Student: How does a nanobody grip a site that mixes greasy helical surface with polar side chains and loops? It has to cover the first while repaying the others for the water they lose. Our target is an XRE family transcriptional regulator from Gammaproteobacteria.

Target sequence: MKPDASNHNPDPRYLRGLYEGAGLKQEEAARRIGITARALRNYVSETAGREAPYPVQFALECLANES

Starting nanobody: EVQLLESGGGEVQPGGSLRLSCAASGFTFWVWAMSWYRQAPGKQREWVSIIHGDGSTKYAESVKGRFTISRDNAKNTLYLQMSSLRAEDTAVYYCARYNFSQSNGYSESHVRYWGQGTLVTVKP

Predicted complex (target, then binder):
């Protein structure tokens, strides 16, 4: 896979679906992609979260595409 | 194991209609952008239409207004409703899943998985 930031989609439901679809819990997904569990929780929050930067999305996409 | 299984191909008269289906398994279906591609005998495979994870769609100019892509996320199925079929639409039609949910691009190089194809023949 090659990164392409024009594909940025920070929708928290999409991002959560990537690691859940890989069979990973939130804390484990955060550890695998090298961010804190708190940061990932904020990126996948539907109510008061923070928009995930594209590199985080790409890392989650890599996890999901290996399953 | 990821699988994409197309069905619904067959023979049809010019001006006729067909509905293609692609049953998906082995991945979280609603997450991923998906396309139909087609390959006519002796020609290169060409993109037909894309539907993104958010439901937005785009079409190749040659099929716009005649073909409709859709998805049923509860049934893990991608569809292509084809109408006003022409001889030029004769091809093997392929279901394809991309590496991502949204994109401006629908390049074949972004396809992660292909189906086996289903033949559509529009009689002269």
């Amino acid at each position: 896979m090659k990164p392409d930031a024009s594909n940025h989609n920070p929708d928290p439901r999409y991002l959560r679906g990537l690691y859940e679809g890989a069979g990973l819990k939130q804390e484990e997904a955060a550890r695998r992609i090298g961010i804190t569990a708190r940061a990932l929780r904020n990126y996948v929050s539907e109510t008061a979260g923070r928009e995930a930067p594209y590199p985080v999305q790409f890392a989650l996409e890599c996890l999901a595409n290996e399953s | 194991e990821v699988q994409l299984l197309e069905s619904g191909g067959g023979e049809v008269q010019p001006g006729g209609s067909l509905r293609l289906s692609c049953a998906a398994s082995g991945f979280t279906f609603w997450v991923w952008a998906m396309s139909w591609y087609r390959q006519a005998p002796g020609k290169q495979r060409e993109w037909v239409s894309i539907i993104h994870g958010d439901g937005s769609t785009k079409y190749a100019e040659s099929v716009k207004g005649r073909f409709t892509i859709s998805r049923d996320n509860a049934k893990n199925t991608l569809y292509l409703q084809m109408s006003s079929l022409r001889a030029e639409d004769t091809a093997v039609y392929y279901c394809a899943r991309y590496n991502f949910s949204q994109s401006n691009g629908y390049s074949e190089s972004h396809v992660r998985y292909w189906g086996q194809g289903t033949l559509v023949t529009v009689k002269p």

Tutor: Structures and effects on binding here all come from computation, not experiment. Numbering is sequential along each chain; edited residues are the binder's, and their contact partners are the target's. Initially, binder W30, V31 and W32 in CDR1 lie on target helices, while F100 in CDR3 meets target E61.

Student: The first step is V31->Y. What happens when that valine, resting on target Y14 and G17, grows?

Tutor: Predicted affinity falls, and the tyrosine cannot be placed reliably. A ring may be too bulky this close to the helix.

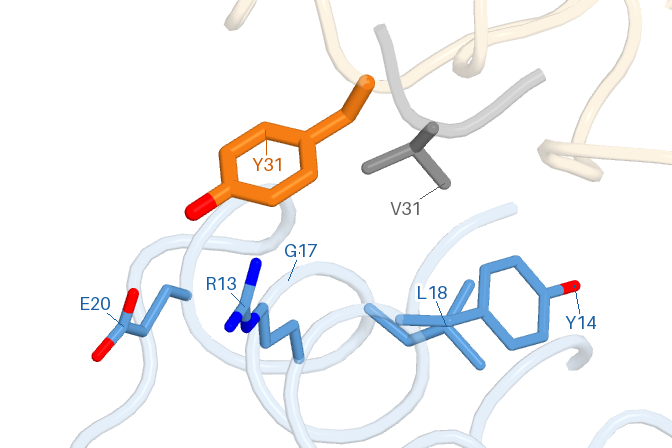
V31->Y near target Y14 and G17, with the old side chain gray, the new one orange and target residues blue. Throughout, dashed lines are the polar contacts of just the one model drawn; only those that persist from model to model count as bonds in the text.

Student: Back at the start, what about V31->N, F100->L and R112->H? V31 meets Y14 and G17, F100 meets E61, and R112 in CDR3 grazes N65.

Tutor: Together they are predicted to diminish binding. The geometry is uncertain, and no single edit can be blamed.

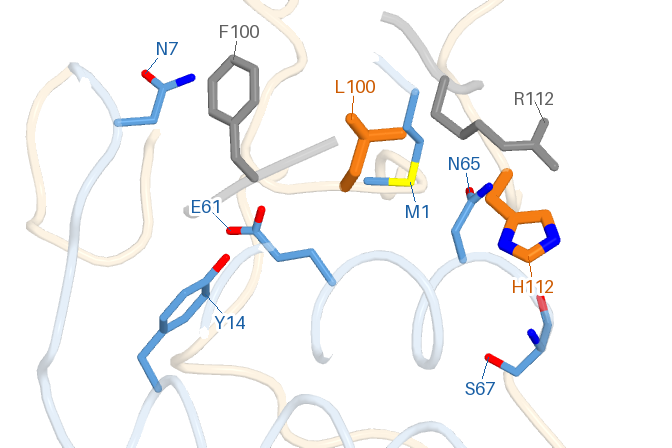
F100->L and R112->H near target Y14, E61 and N65.

Student: And N99->D alone? This CDR3 asparagine just reaches target N65.

Tutor: Predicted affinity is lower, with no dependable structure. The shape hardly changes, so the negative charge or the lost hydrogen-bond donor may be responsible.

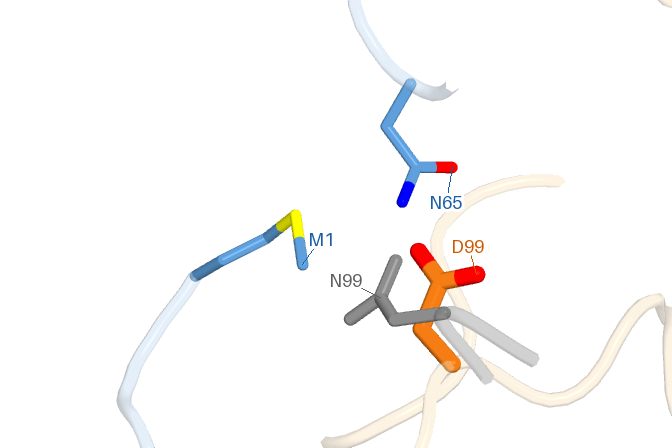
N99->D overlaid on the earlier pose, near target M1 and N65.

Student: S103->T adds a methyl group to a CDR3 serine with no consistent target contact. Does it register?

Tutor: It is predicted to be damaging. The binding mode is unclear, and the contacts do not explain the loss.

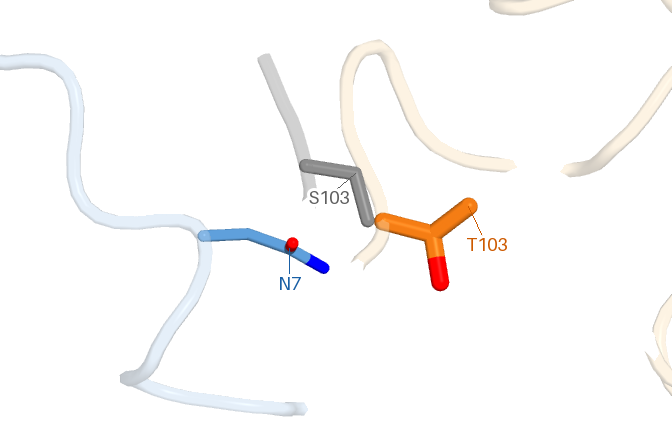
S103->T beside target N7.

Student: Next come H52->G, N99->F and F100->M. H52 in CDR2 has no regular partner, N99 brushes N65, and F100 leans on E61.

Tutor: Predicted affinity rises greatly, and all three carry forward into the current lead. F99 lies against target M1, and its backbone hydrogen-bonds to N65. M100 only skims N7, Y14 and E61, while G52 stays unengaged. Elsewhere, binder N104 gains a backbone hydrogen bond to N7, and W30 loses contact with R13. CDR3 may be seated better, but the edits share the credit.

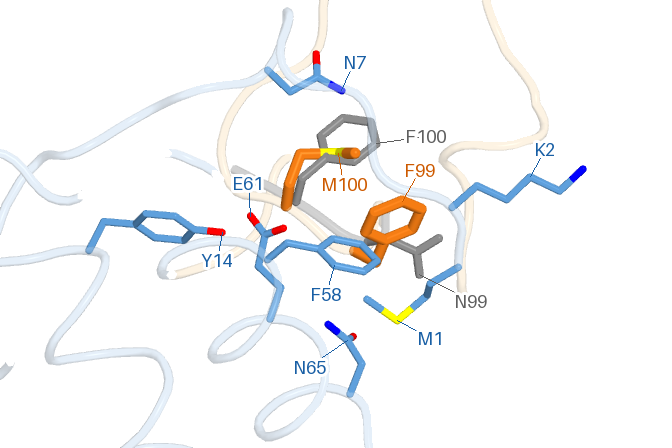
F100->M and N99->F near target M1, N7, Y14, E61 and N65.

Student: What does F99->T do, given that phenylalanine's contact with M1 and backbone bond to N65?

Tutor: It is predicted to boost binding, so T99 joins the current lead. Threonine keeps both interactions and also nestles against N65. A compact side chain seems to fit here better than a large ring.

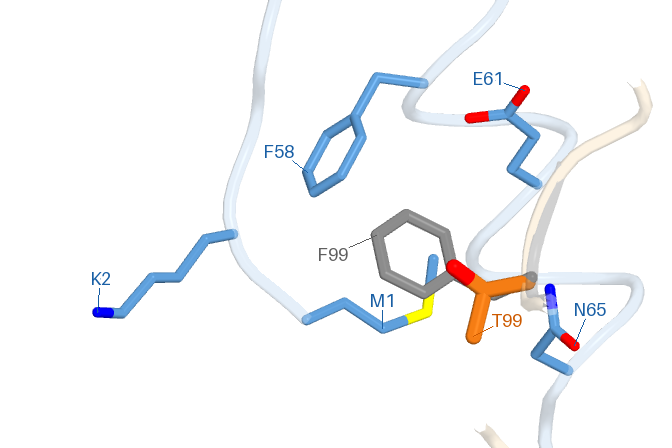
F99->T near target M1, E61 and N65.

Student: Suppose W30->R accompanies T99->I. The tryptophan now covers Y14 and G17, and the threonine meets M1 and N65.

Tutor: The pair is predicted to destabilize the complex severely, leaving no trustworthy arrangement. Arginine puts charge on a largely nonpolar patch and isoleucine removes a hydroxyl; either could matter.

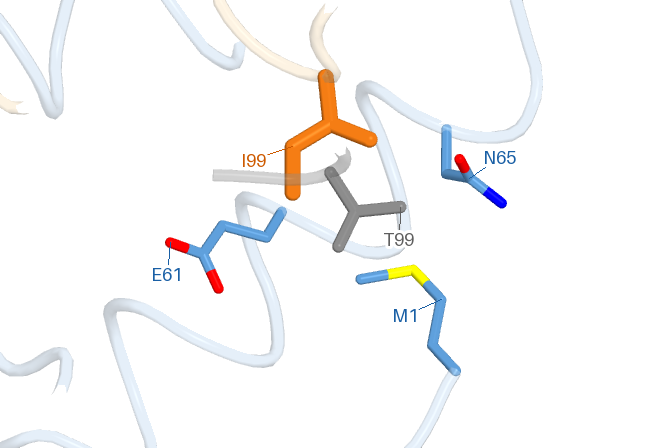
T99->I near target M1, E61 and N65.

Student: How about R112->G? In the current lead, that arginine hydrogen-bonds to the backbone of target N65.

Tutor: Predicted affinity falls sharply. Glycine makes no lasting target contact, suggesting that the lost bond matters, though a looser loop could also contribute.

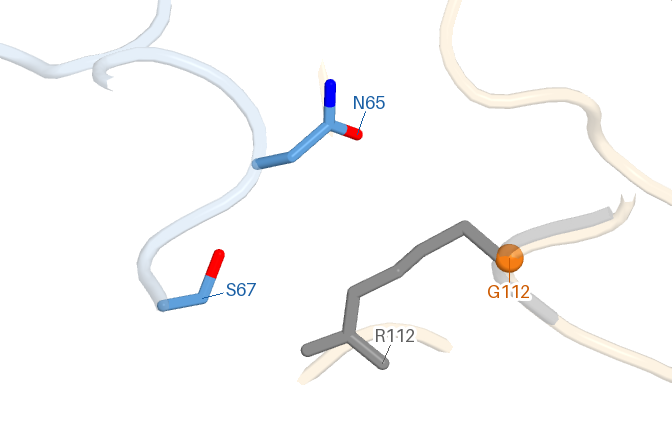
R112->G near target N65 and S67.

Student: W30->F swaps one aromatic for another over target Y14 and G17. How does it fare?

Tutor: Predicted affinity is much lower. Phenylalanine fails to stay in contact with the target. G17 has no side chain, so the helix offers a flat patch that probably needs tryptophan's broader ring system.

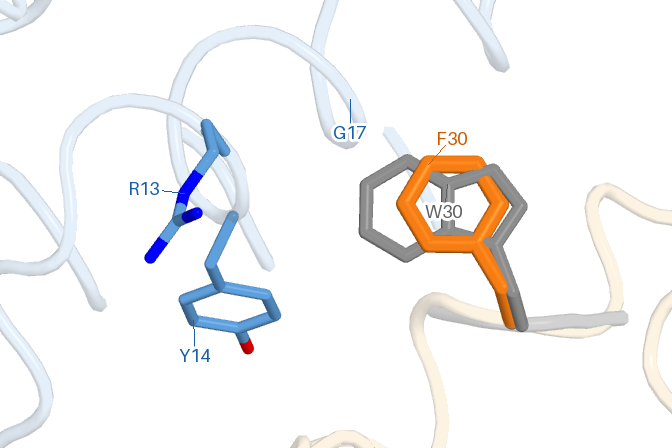
W30->F near target R13, Y14 and G17.

Student: And R97->Q, at a CDR3 arginine that hydrogen-bonds to target N65?

Tutor: That is predicted to be very damaging, and the nanobody's placement becomes uncertain. Glutamine can donate hydrogen bonds too, so arginine's reach or charge may be what counts.

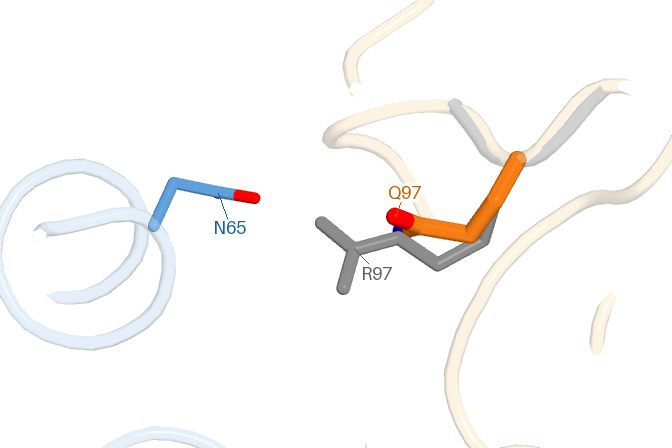
R97->Q overlaid on the earlier pose, beside target N65.

Student: This step pairs T99->R with S103->N. T99 sits against M1 and N65, while S103 now grazes N7.

Tutor: It is predicted to diminish binding greatly. No reliable contacts emerge. Arginine might crowd the threonine's niche, but its effect is not isolated.

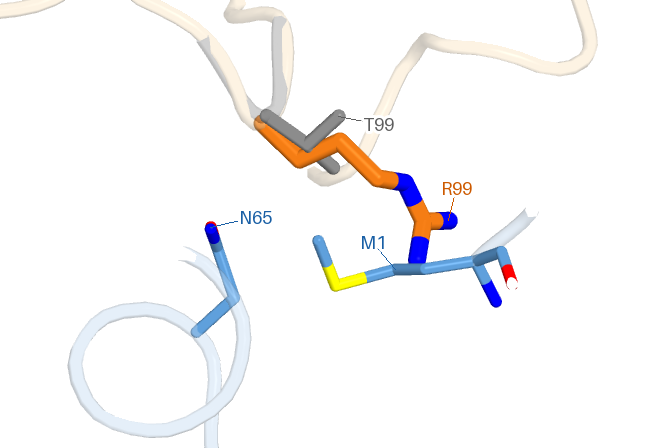
T99->R overlaid on the earlier pose, near target M1 and N65.

Student: What of R112->K, again at the arginine bonded to the N65 backbone?

Tutor: It is predicted to be tolerated, with essentially no change, and the current lead keeps arginine. Lysine makes the same backbone bond and also rests against N65. Set beside glycine, this suggests that a long, positive hydrogen-bond donor is what the position needs.

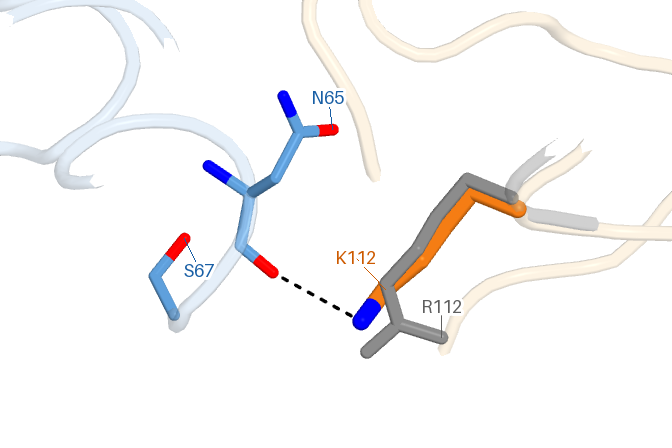
R112->K near target N65 and S67.

Student: Consider T99->S, S101->A and S103->A. T99 contacts M1 and N65, and S103 brushes N7. S101 hydrogen-bonds to N9, lies against Y14 and bonds to it through the binder backbone.

Tutor: Predicted affinity falls steeply, without a well-defined complex. Alanine lacks the hydroxyl for the N9 bond, and serine lacks threonine's methyl group. Both are plausible costs that cannot be separated here.

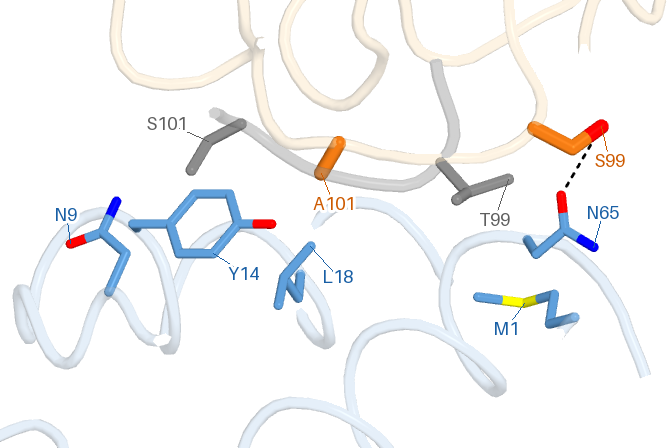
T99->S and S101->A near target M1, N9, Y14 and N65.

Student: What about M100->T with N104->K? M100 lightly touches N7, Y14 and E61. N104 hydrogen-bonds to the backbone of target S6 and, through its own backbone, to N7.

Tutor: They are predicted to stabilize the complex, and both enter the current lead. T100 sits against N7 and hydrogen-bonds to E61, whereas K104 merely skims S6 and N7. Binder H110 also gains packing and a hydrogen bond with target D4. A hydroxyl suits a carboxylate, and these gains may outweigh the lost N104 bonds, though neither edit appears alone.

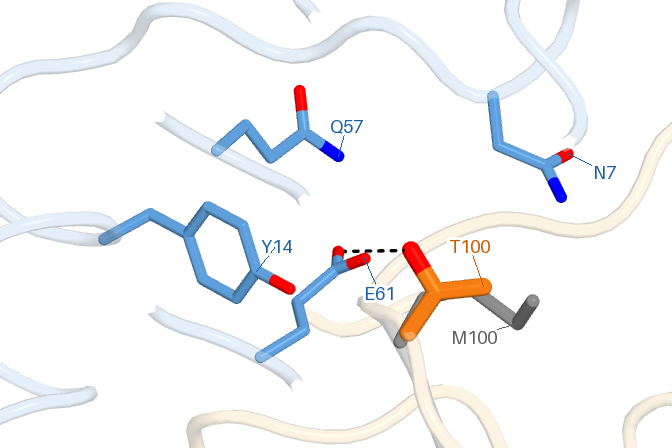
M100->T near target N7, Y14, Q57 and E61.

Student: Now take T100->L, Q102->D and K104->D. T100 engages N7 and E61, Q102 just reaches N7, and K104 grazes S6 and N7.

Tutor: Predicted affinity is far lower, and the pose is unresolved. Leucine's side chain cannot hydrogen-bond to E61, and added negative charge may be unwelcome at a site containing target D4 and E61.

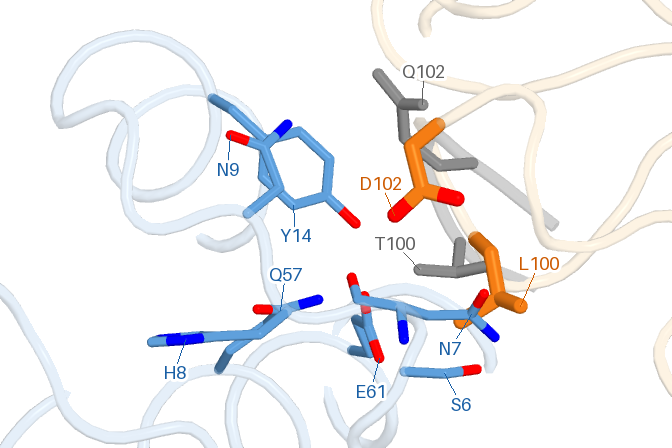
T100->L and Q102->D overlaid on the earlier pose, near target N7, Y14 and E61.

Student: How do W32->Y and Q102->Y fare? W32 lies across target L18, A64 and N65, while Q102 has only its glancing contact with N7.

Tutor: They are predicted to destabilize the complex markedly. Neither tyrosine can be located with confidence. A smaller, more polar ring may cover W32's patch poorly, but bulk at 102 could also be responsible.

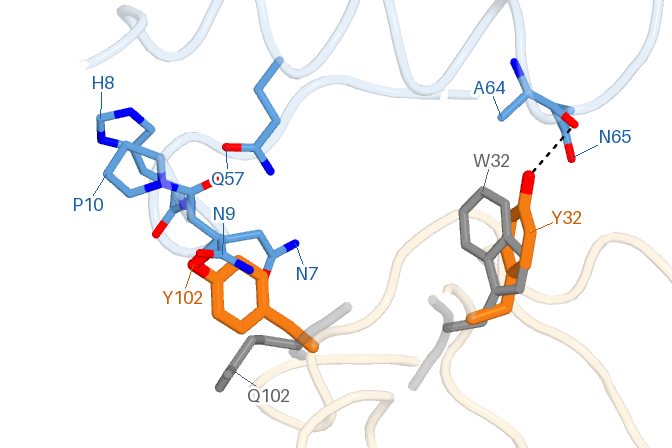
Q102->Y and W32->Y near target N7, N9, A64 and N65.

Student: And R97->L, Q102->R and Y113->M? R97 bonds to N65, Q102 brushes N7, and Y113 in CDR3 skims S67.

Tutor: The combination is predicted to be highly damaging, with no clear binding mode. Leucine removes the donor at 97, which fits the glutamine result, although the other edits may contribute.

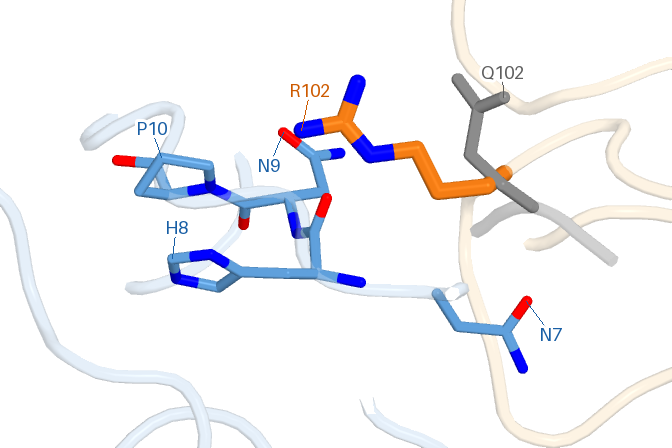
Q102->R overlaid on the earlier pose, near target N7, H8, N9 and P10.

Student: What happens with V31->W, T100->H and S101->L? V31 meets Y14 and G17, T100 meets N7 and E61, and S101 bonds to N9 and Y14.

Tutor: Predicted affinity falls a long way, and the new contacts are uncertain. Every side chain grows and both hydroxyls vanish, so crowding and lost hydrogen bonds are reasonable suspects.

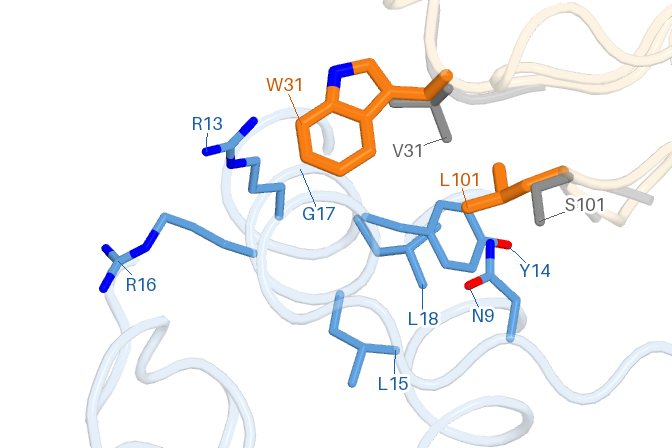
V31->W and S101->L overlaid on the earlier pose, near target N9, Y14 and G17.

Student: What about V31->Y with T99->R, replacing the valine on Y14 and G17 and the threonine on M1 and N65?

Tutor: This is predicted to diminish binding strongly, with no settled structure. Tyrosine at 31 is also unfavorable alone in the starting design, so poor fit there is plausible, perhaps compounded by arginine.

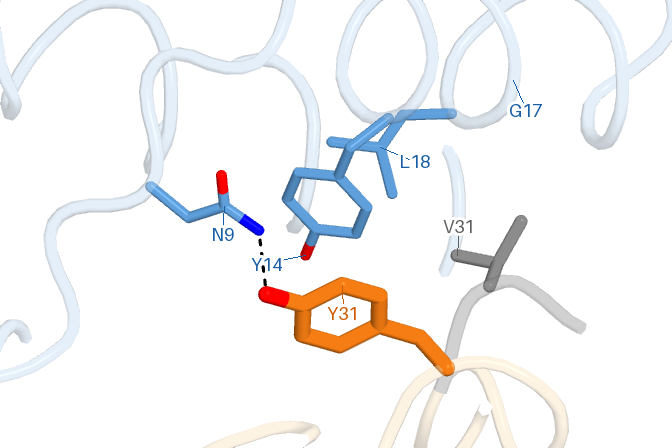
V31->Y near target N9, Y14, G17 and L18.

Student: Which design comes out best overall?

Tutor: The current lead, carrying H52->G, N99->T, F100->T and N104->K. Its predicted affinity is much higher than the start's, and its interface is modelled with confidence.

Final sequence: EVQLLESGGGEVQPGGSLRLSCAASGFTFWVWAMSWYRQAPGKQREWVSIIGGDGSTKYAESVKGRFTISRDNAKNTLYLQMSSLRAEDTAVYYCARYTTSQSKGYSESHVRYWGQGTLVTVKP

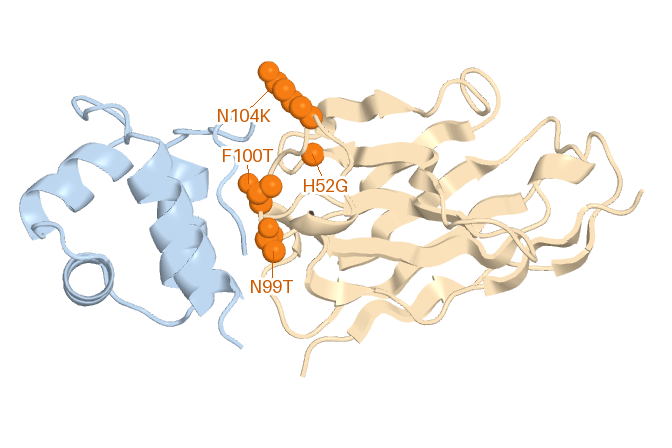
The whole final complex, with the target pale blue, the binder pale orange and side chains that differ from the start as orange spheres.

Student: So what does this target want from a binder?

Tutor: The predictions favor a hydrophobic CDR1 and a polar CDR3. Binder W30 and compact V31 cover target Y14 and G17, while W32 covers L18, A64 and N65. Small hydroxyl-bearing residues suit the middle: T99 against M1 and N65, T100 bonding to E61, and S101 bonding to N9 and Y14. H110 engages target D4. Long, positive donors hold the target's C-terminal end, with R97 bonding to N65 and R112 to the backbone of N65 and S67; lysine also serves at 112.

The predictions disfavor a smaller ring at 30, a bulky aromatic at 31, aspartate at 99, threonine at 103, and shorter, neutral residues at 97 or 112. Replacing W32, putting arginine at 99 or removing the hydroxyls at 100 and 101 also looks risky, though that evidence comes only from combined edits.